# Designing a minibinder against a DUF4062 protein

The target is a DUF4062 domain-containing protein from Gammaproteobacteria.

Target sequence: MIILYKTSAILRTWHMAKLRVFISSTYYDLKHIRSYVSSFITKMGYEATLSEKGKIAYDPSMPLDQSCYKDAESTDILVLIIGGRYGSATSETDSSRITSDFYQRYESVTRKEFETANSHDIPTYILVEKSVMSEYETFKKNRINTTIDYAHVDSVNIFNFLDDILNRGKNNPLFQFEQPQEIENWLKSQWSGYFRTLLENKSQNKQLNSLSKQVGELSSINNSLQRYLEEVIQRVGGDSAHDIIEKEHQNISNDKLFRKLMDQSLFSSLVEDYDVKFEDAKNCFSDNDSLEGLVHDLSILSDEFDEEDLMKHWRGNEEILDDINIIREFLSKPKLLRTDTLVG

Starting binder sequence: PSERQRRMRELKERLLRILEDFREEFERKLRRLEENMARYARGDDGPLPTEEQLEALERIGFQARIELTLFEKRYDRARRVILEIFARNS

A model of the two together, with the target as the first chain:
């Protein structure tokens, strides 16, 4: 058990929750765009989830019940990519008999994912191929004319889906893209996460600096108290003043040593995290001429330290030995040697 | 003598009052720092702090505890020294 590396719970936090982003698209052939967007979202520090509807759409025996839309209900953000062409996804399977049914089922799942997310008030960002959006304007002017052969959509159902998206009372952000790289820039702008994070870090660091200065004010009061005591001794101490001042100089030296030792995380963890008394910890580091002796004394001072396990961990760890020797230097003790490091 | 004893008692009381002024100022500043650290941790003035920022906050809190420990030691020593000086002169 490696107990002595246990410091603040913040260094070992399991409390960071990433924003979850669910990525969906109208057709399977958009998988390369979905992967590009997923990689970008992950690089921003968010969690990307891709829809599994390709499996559902390809296998007619799989149910299309409400459980298929759980990711859309539970995500923090939905990114929806609307393309109009079925694409070449079927070239890998070469199964023309199921191609139209596959794409119709795929689109049906996508529509339901959008509806589910909207019913739960999940923020949705719509990405539409510019060519699709351009032909949608023609479709709107020619709804009655069923003879039009649209160049960039394989089914007018995409136009009906766009109708449903655009006629909702919600103002879902929509971007028309030609190239996948445009999507990255637009999402950065919409989320402001990258830019806002930079500004927030600057503000937060300024606040941390202010808090650090307030600790400095406490230290200043400590120093002023010491000067006051010395003045009282000199002005009122009479013949005893020199002896009393020399005793206070020893106390100041002890206070400086206290600060130096407590600045060392290896030392301070013994006192703060393992309830070892300061003087006992100091004596362990000063009174032992070997690593074995030091580890033995620590195992006596706390039941949380197993002598054999601690020795095994520390013997092979150059960083811990260096930290021990920094502490010993403050105590004016020789460095402990690496007597048994045959391979390091 | 009796006038001298009264003046010494008054001086002792003044010195102890000044010592208490140090304690009151330290406690007030420490309380303010603790309040400001809590506000920072809660995100009252912005988004919640990151893991690294919470780590830095914890280090600041630890440094404040070191200063408190040192202040308590120095206050106790100062009080003892003042009382000893005036006990010898009684």
């Amino acid at each position: 058990m490696i107990i002595l590396y246990k410091t603040s719970a913040i260094l070992r936090t399991w409390h960071m929750a990433k924003l979850r982003v669910f990525i969906s698209s109208t057709y399977y052939d958009l998988k390369h765009i979905r992967s590009y967007v997923s990689s970008f979202i992950t690089k921003m520090g968010y969690e990307a989830t891709l829809s599994e509807k390709g499996k559902i759409a390809y296998d007619p025996s799989m149910p299309l019940d409400q459980s298929c839309y759980k990711d859309a209900e539970s995500t923090d953000i939905l990114v929806l990519i609307i393309g109009g062409r079925y694409g070449s996804a079927t070239s890998e399977t070469d199964s023309s008999r199921i191609t139209s049914d596959f794409y119709q089922r795929y689109e049906s799942v996508t529509r339901k994912e959008f509806e589910t997310a909207n019913s739960h008030d999940i923020p949705t960002y719509i990405l539409v191929e510019k060519s699709v959006m351009s032909e949608y304007e023609t479709f709107k002017k020619n709804r009655i004319n069923t003879t039009i052969d649209y160049a960039h959509v394989d089914s007018v159902n995409i136009f009906n889906f766009l109708d449903d998206i655009l006629n909702r009372g919600k103002n879902n952000p929509l971007f028309q893209f030609e190239q996948p790289q445009e999507i990255e820039n637009w999402l950065k702008s919409q989320w402001s996460g990258y830019f806002r994070t930079l500004l927030e870090n600057k503000s937060q660091n300024k606040q941390l600096n202010s808090l650090s200065k307030q600790v400095g004010e406490l230290s200043s009061i400590n120093n002023s108290l010491q000067r006051y005591l010395e003045e009282v001794i000199q002005r009122v101490g009479g013949d005893s003043a020199h002896d009393i001042i020399e005793k206070e100089h020893q106390n100041i030296s002890n206070d400086k040593l206290f600060r130096k030792l407590m600045d060392q995380s290896l030392f301070s963890s013994l006192v703060e995290d393992y309830d070892v008394k300061f003087e006992d910890a100091k004596n362990c580091f000063s009174d032992n001429d070997s690593l074995e002796g030091l580890v033995h004394d620590l195992s006596i001072l706390s039941d949380e330290f197993d002598e054999e396990d601690l020795m095994k961990h520390w013997r092979g760890n150059e960083e811990i030995l260096d930290d021990i020797n920094i502490i010993r230097e403050f105590l004016s003790k020789p460095k402990l040697l690496r007597t048994d490091t045959l391979v390091g | 003598p009796s006038e001298r004893q009264r003046r010494m008692r008054e001086l002792k009381e003044r010195l102890l009052r000044i010592l208490e002024d140090f304690r009151e100022e330290f406690e007030r500043k420490l309380r303010r720092l603790e309040e400001n650290m809590a506000r920072y941790a809660r995100g009252d003035d912005g988004p919640l702090p990151t893991e690294e920022q919470l780590e830095a906050l914890e280090r600041i809190g630890f440094q404040a505890r070191i200063e408190l420990t040192l202040f308590e030691k120095r206050y106790d020593r100062a009080r003892r020294v003042i009382l000893e000086i005036f006990a010898r002169n009684s």

All structures and outcomes here come from a predictive model, so real binding may differ.

## Along the target's long helix

What happens when the binder takes E25V+A64I, one mutation in each helix? The pair ranks about level with the parent sequence, our best design so far, and is set aside. Val25 keeps little of glutamate's contact with target Ile221, while the larger Ile64 settles against target Val215. Loss and gain may cancel.

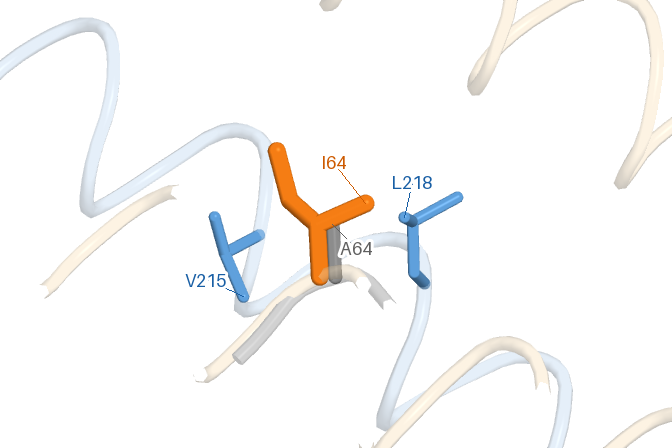
A64I beside target Val215 and Leu218, with the old side chain gray, the new one orange and target residues blue. Only one of the repeated predictions is pictured each time, with dashes for its possible hydrogen bonds; the discussion ignores those that don't recur across predictions.

How about Y40W+R65H? This is predicted to destabilize the complex and is dropped. Trp40 hydrogen-bonds to target Gln207 but gives up tyrosine's bond and packing with target Gln204. His65, usually uncharged, replaces a salt bridge to target Glu272 with a hydrogen bond and packing. Either exchange could be costly.

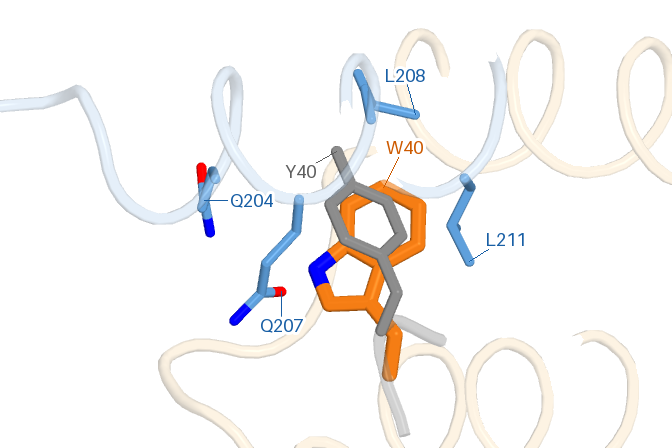
Y40W among target Gln204, Gln207, Leu208 and Leu211.

Does K29R+I66V matter? Hardly, in silico, and the parent sequence stays. Arg29 preserves lysine's salt bridge to target Glu217, and Val66, though shorter than isoleucine, still meets target Phe258 and Met262.

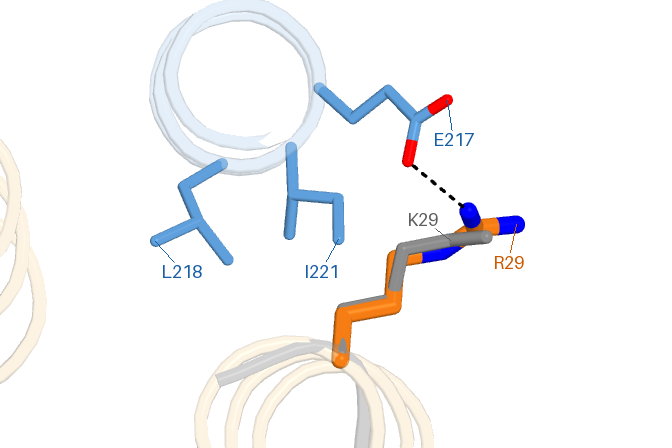
K29R near target Glu217, Leu218 and Ile221.

And L30M+M37L, both in binder helix 1? The round is computed to be neutral, so neither is kept. Position 30 still lies against target Leu218 and position 37 against target Leu211, with one hydrophobic side chain apparently standing in for another.

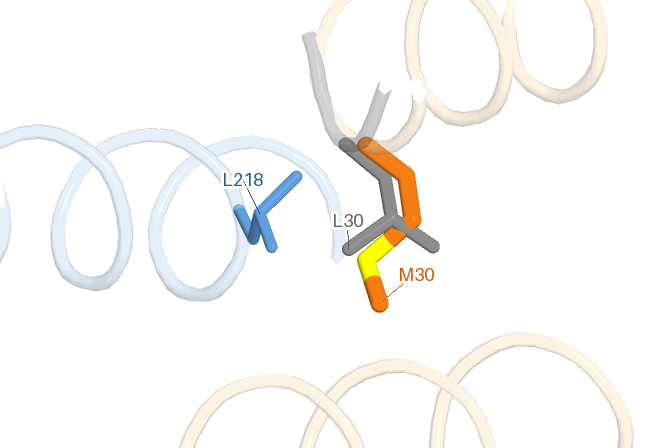
L30M next to target Leu218.

## Around target Asp255 and Arg259

What should we expect from L19F+L70Y? The ranking scarcely moves, and the parent sequence remains. Phe19 rests on target Leu225, Tyr228 and Leu229, where leucine made little contact. Tyr70 hydrogen-bonds to the backbone of target Asp255 but leaves target Phe258. New contacts need not bring a net gain.

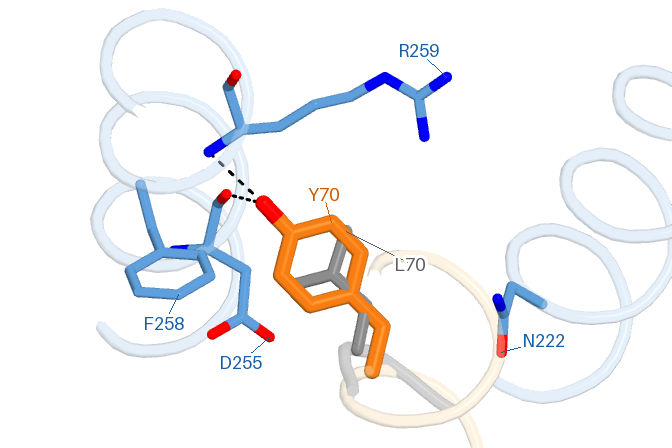
L70Y with target Asp255, Phe258 and Arg259.

How does M37T+R74N fare? It ranks better and becomes the parent sequence. Thr37 retains the contact with target Leu211. In binder helix 2, Arg74 formed a salt bridge with target Asp255 but sat close to the positive target Arg259; neutral Asn74 hydrogen-bonds to that aspartate instead. Relief of repulsion is a plausible reason, although the two mutations are not tested separately.

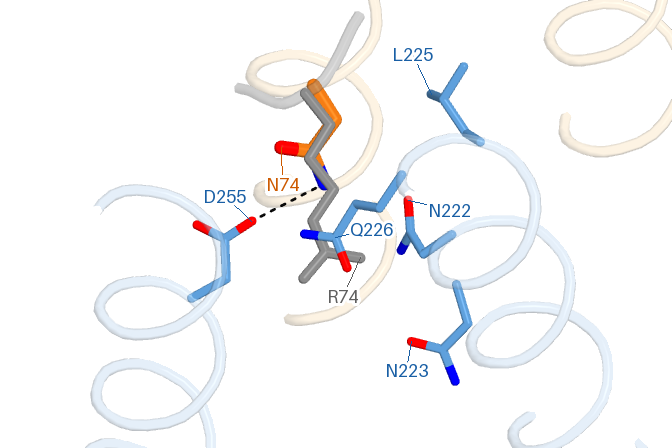
R74N near target Asn222, Leu225 and Asp255.

## From target Leu208 to Tyr228, and across to Met262

What does I60E+F62N do? It is expected to hurt and is discarded. Ile60 lay against target Leu208, Leu211 and Ser212, whereas glutamate keeps only the serine, adding a hydrogen bond. Asn62 trades phenylalanine's packing for a hydrogen bond to the backbone of target Met262. These bonds may not repay the lost hydrophobic contact.

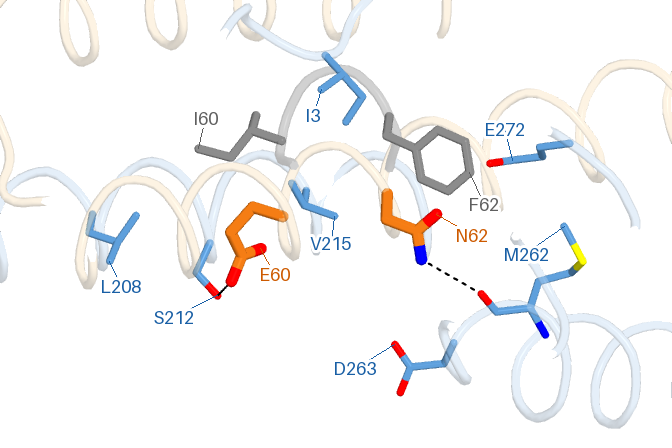
I60E+F62N with target Leu208, Ser212, Met262 and Glu272.

Would you keep F26K+A64V? It underperforms in silico, so it goes. Val64 fits against target Val215 and Leu218 more closely than alanine, but Lys26 loses phenylalanine's contact with that leucine, and binder Leu30 loses it too. A charge probably suits this hydrophobic stripe poorly.

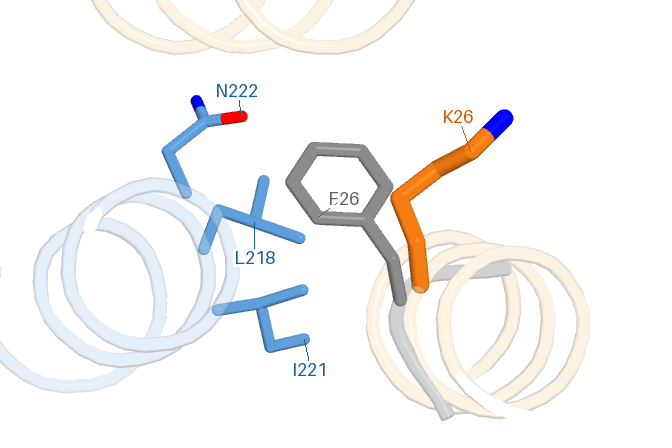
F26K beside target Leu218, Ile221 and Asn222.

Where does F22Y+R77D land? It ranks worse and is not carried forward. Tyr22 preserves the ring's packing and adds a hydrogen bond to the backbone of target Ser224. Asp77 loses arginine's salt bridge to target Glu248 and only grazes target Asn251, making the charge reversal the likelier cause.

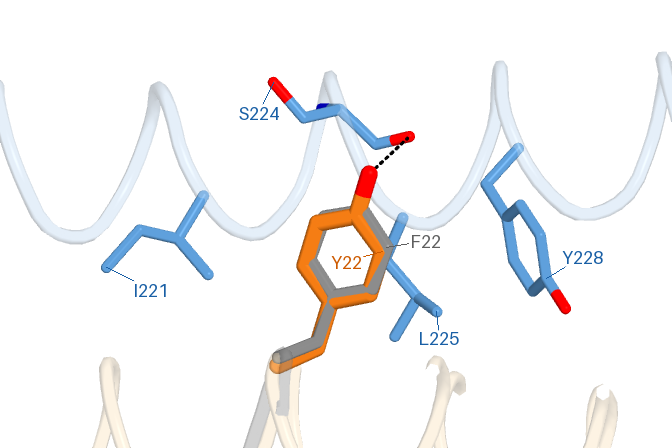
F22Y among target Ser224, Leu225 and Tyr228.

What of the neighbors F62K+Q63L in binder helix 2? The pair is predicted to stabilize the complex and joins the parent sequence. Phe62 rested on target Met262, Ser268 and Glu272. Lys62 instead hydrogen-bonds to target Ser268 and the backbone of target Met262 and Asp263, an oxygen-rich site that should suit a long, positive side chain. Leu63, like glutamine before it, only brushes the target. The contacts point to lysine, though it is never tried alone.

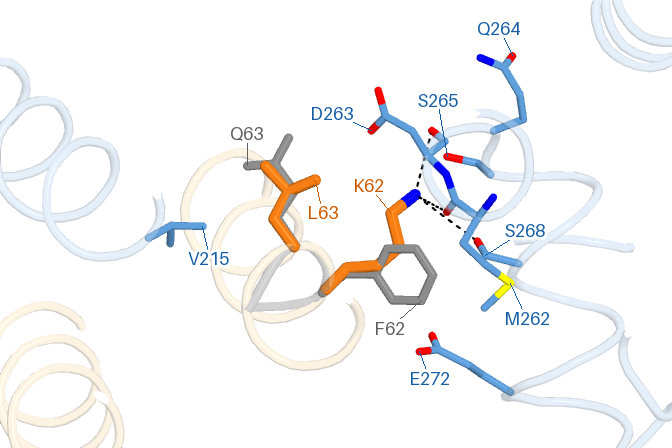
F62K+Q63L near target Met262, Asp263 and Ser268, with the old binder laid onto the new pose.

Which way does N36G+E67I go? It is computed to be unfavorable and is left behind. Gly36 loses the hydrogen bond to target Gln214, and glycine generally weakens helices. Ile67 still touches target Leu218 and Ser219 but forfeits glutamate's hydrogen bonding to target Asn222 and salt bridge to target Arg259. The binder also shifts, suggesting that these polar links help position it.

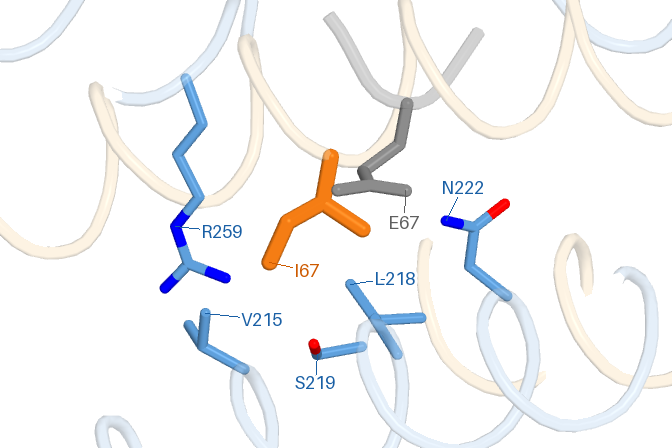
E67I with target Leu218, Ser219, Asn222 and Arg259.

## Target Leu229 and the acidic residues facing binder helix 2

What follows from T37M+V81A? The design ranks worse, and the parent sequence holds. Met37 touches target Leu211 as threonine does. Ala81, however, gives up most of valine's contact with target Leu229 and Ile233, and binder Phe86 parts from target Val236. The end of helix 2 may need the bulk.

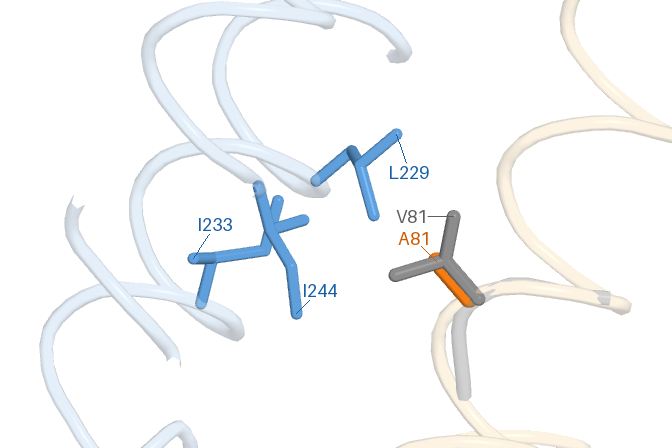
V81A near target Leu229, Ile233 and Ile244.

How would you judge I18L+K73E? It is predicted to destabilize the complex greatly and is rejected. Leu18 maintains the contact with target Tyr228. Lys73 had a hydrogen bond to target Asn251 and a salt bridge to target Asp255; glutamate loses both and sets one negative charge beside another, which probably drives the result.

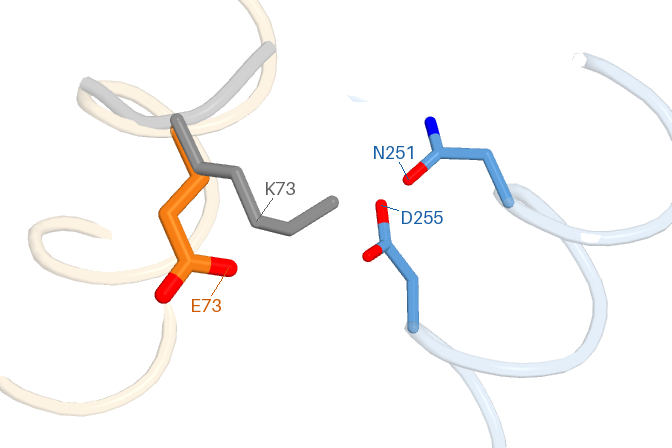
K73E beside target Asn251 and Asp255.

And L54I+R65L? This pair underperforms by a wide margin in silico and is dropped. Leu54 touched target Leu11, and Arg65 paired with target Glu272, but neither replacement holds a lasting contact. Both losses may count; even leucine's isomer has a different reach.

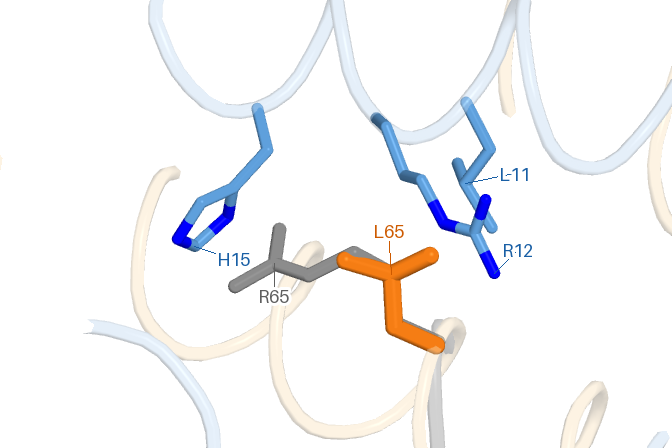
R65L with target Leu11, Arg12 and His15, with the old binder laid onto the new pose.

What comes of L19I+R65E? It is expected to hurt, so the parent sequence stands. Ile19 gains contact with target Tyr228 as binder Leu15 loses its packing there. Glu65 turns the salt bridge with target Glu272 into a meeting of like charges. All three replacements of Arg65 have accompanied a decline, which suggests its charge matters, though each came with another mutation.

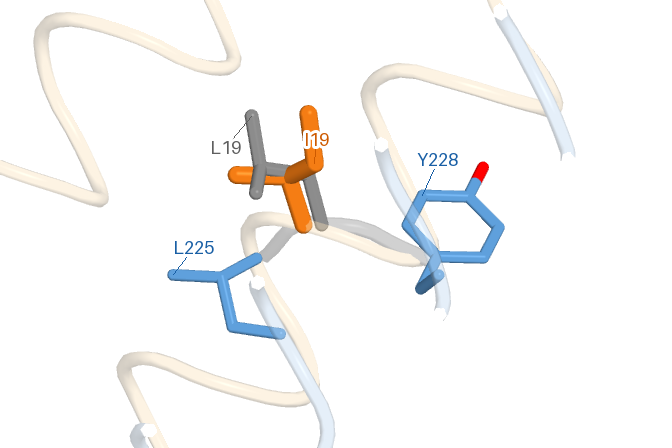
L19I next to target Leu225 and Tyr228.

## Beside target Tyr228 and Ser268

What do two large rings, I18W+A78Y, bring? There is no appreciable predicted change, and neither is adopted. Trp18 meets target Tyr228 as isoleucine did. Ala78 touched only target Leu229, while tyrosine also reaches target Leu225 and Gln226 and hydrogen-bonds to target Glu248. Binder Phe71 and Ile85 lose contacts, perhaps offsetting that gain.

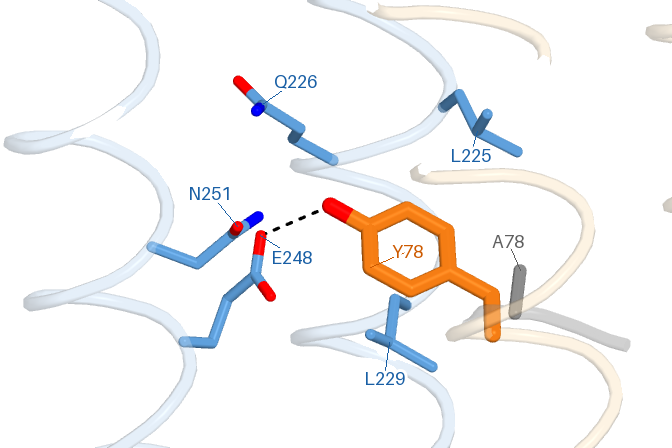
A78Y among target Leu225, Gln226, Leu229 and Glu248.

What if T37M+K62F restores two starting residues? The combination is computed to be unfavorable and is not kept. Position 37 touches target Leu211 either way, while Phe62 regains its packing at the cost of lysine's hydrogen bonds. That fits a preference for Lys62, but Thr37 may contribute too: both rounds that remove it rank worse, although its contacts offer no explanation.

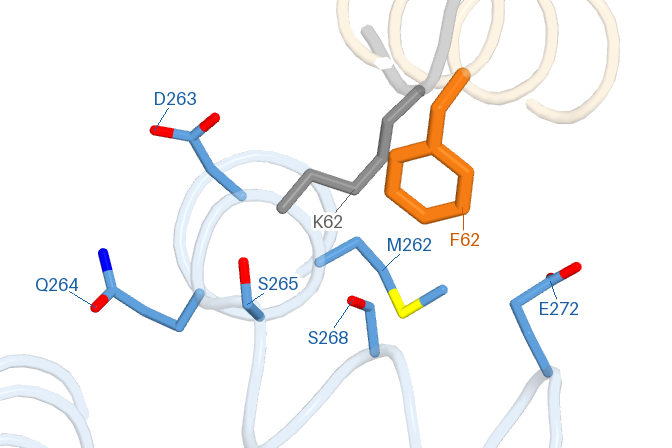
K62F near target Met262, Asp263, Ser268 and Glu272.

## The whole interface

The best design carries M37T+F62K+Q63L+R74N. It ranks better than the start, and its interface is predicted with confidence.

Final sequence: PSERQRRMRELKERLLRILEDFREEFERKLRRLEENTARYARGDDGPLPTEEQLEALERIGKLARIELTLFEKNYDRARRVILEIFARNS

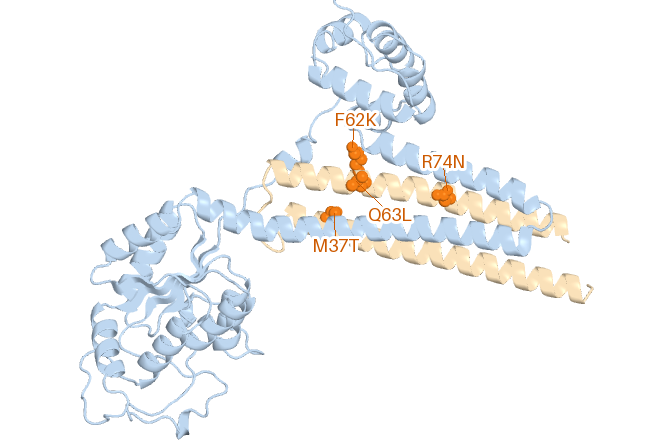
The final complex, with the target pale blue, the binder pale orange and side chains that differ from the start as orange spheres.

So what does this target want? Since mutations came in pairs, each preference is an inference. Along the target's long helix, the predictions favor hydrophobic binder residues: Phe26 against target Leu218 and Ile221, Ile60 against target Leu211, and Val81 against target Leu229 and Ile233. They also favor keeping binder Tyr40 and Leu54, and possibly Thr37. Extra bulk at binder positions 18, 19, 64 and 78 shows no net benefit in the pairs tried.

Along binder helix 2, the predictions favor matched polar partners: Lys62 for the oxygens around target Asp263, Arg65 for target Glu272, Glu67 for target Arg259 and Asn222, Lys73 for target Asp255, and Arg77 for target Glu248. At binder position 74, near target Arg259, they lean toward a neutral hydrogen-bonding residue. They argue against breaking or reversing those salt bridges, putting charges at binder positions 26 or 60, shrinking Val81, and placing glycine at position 36.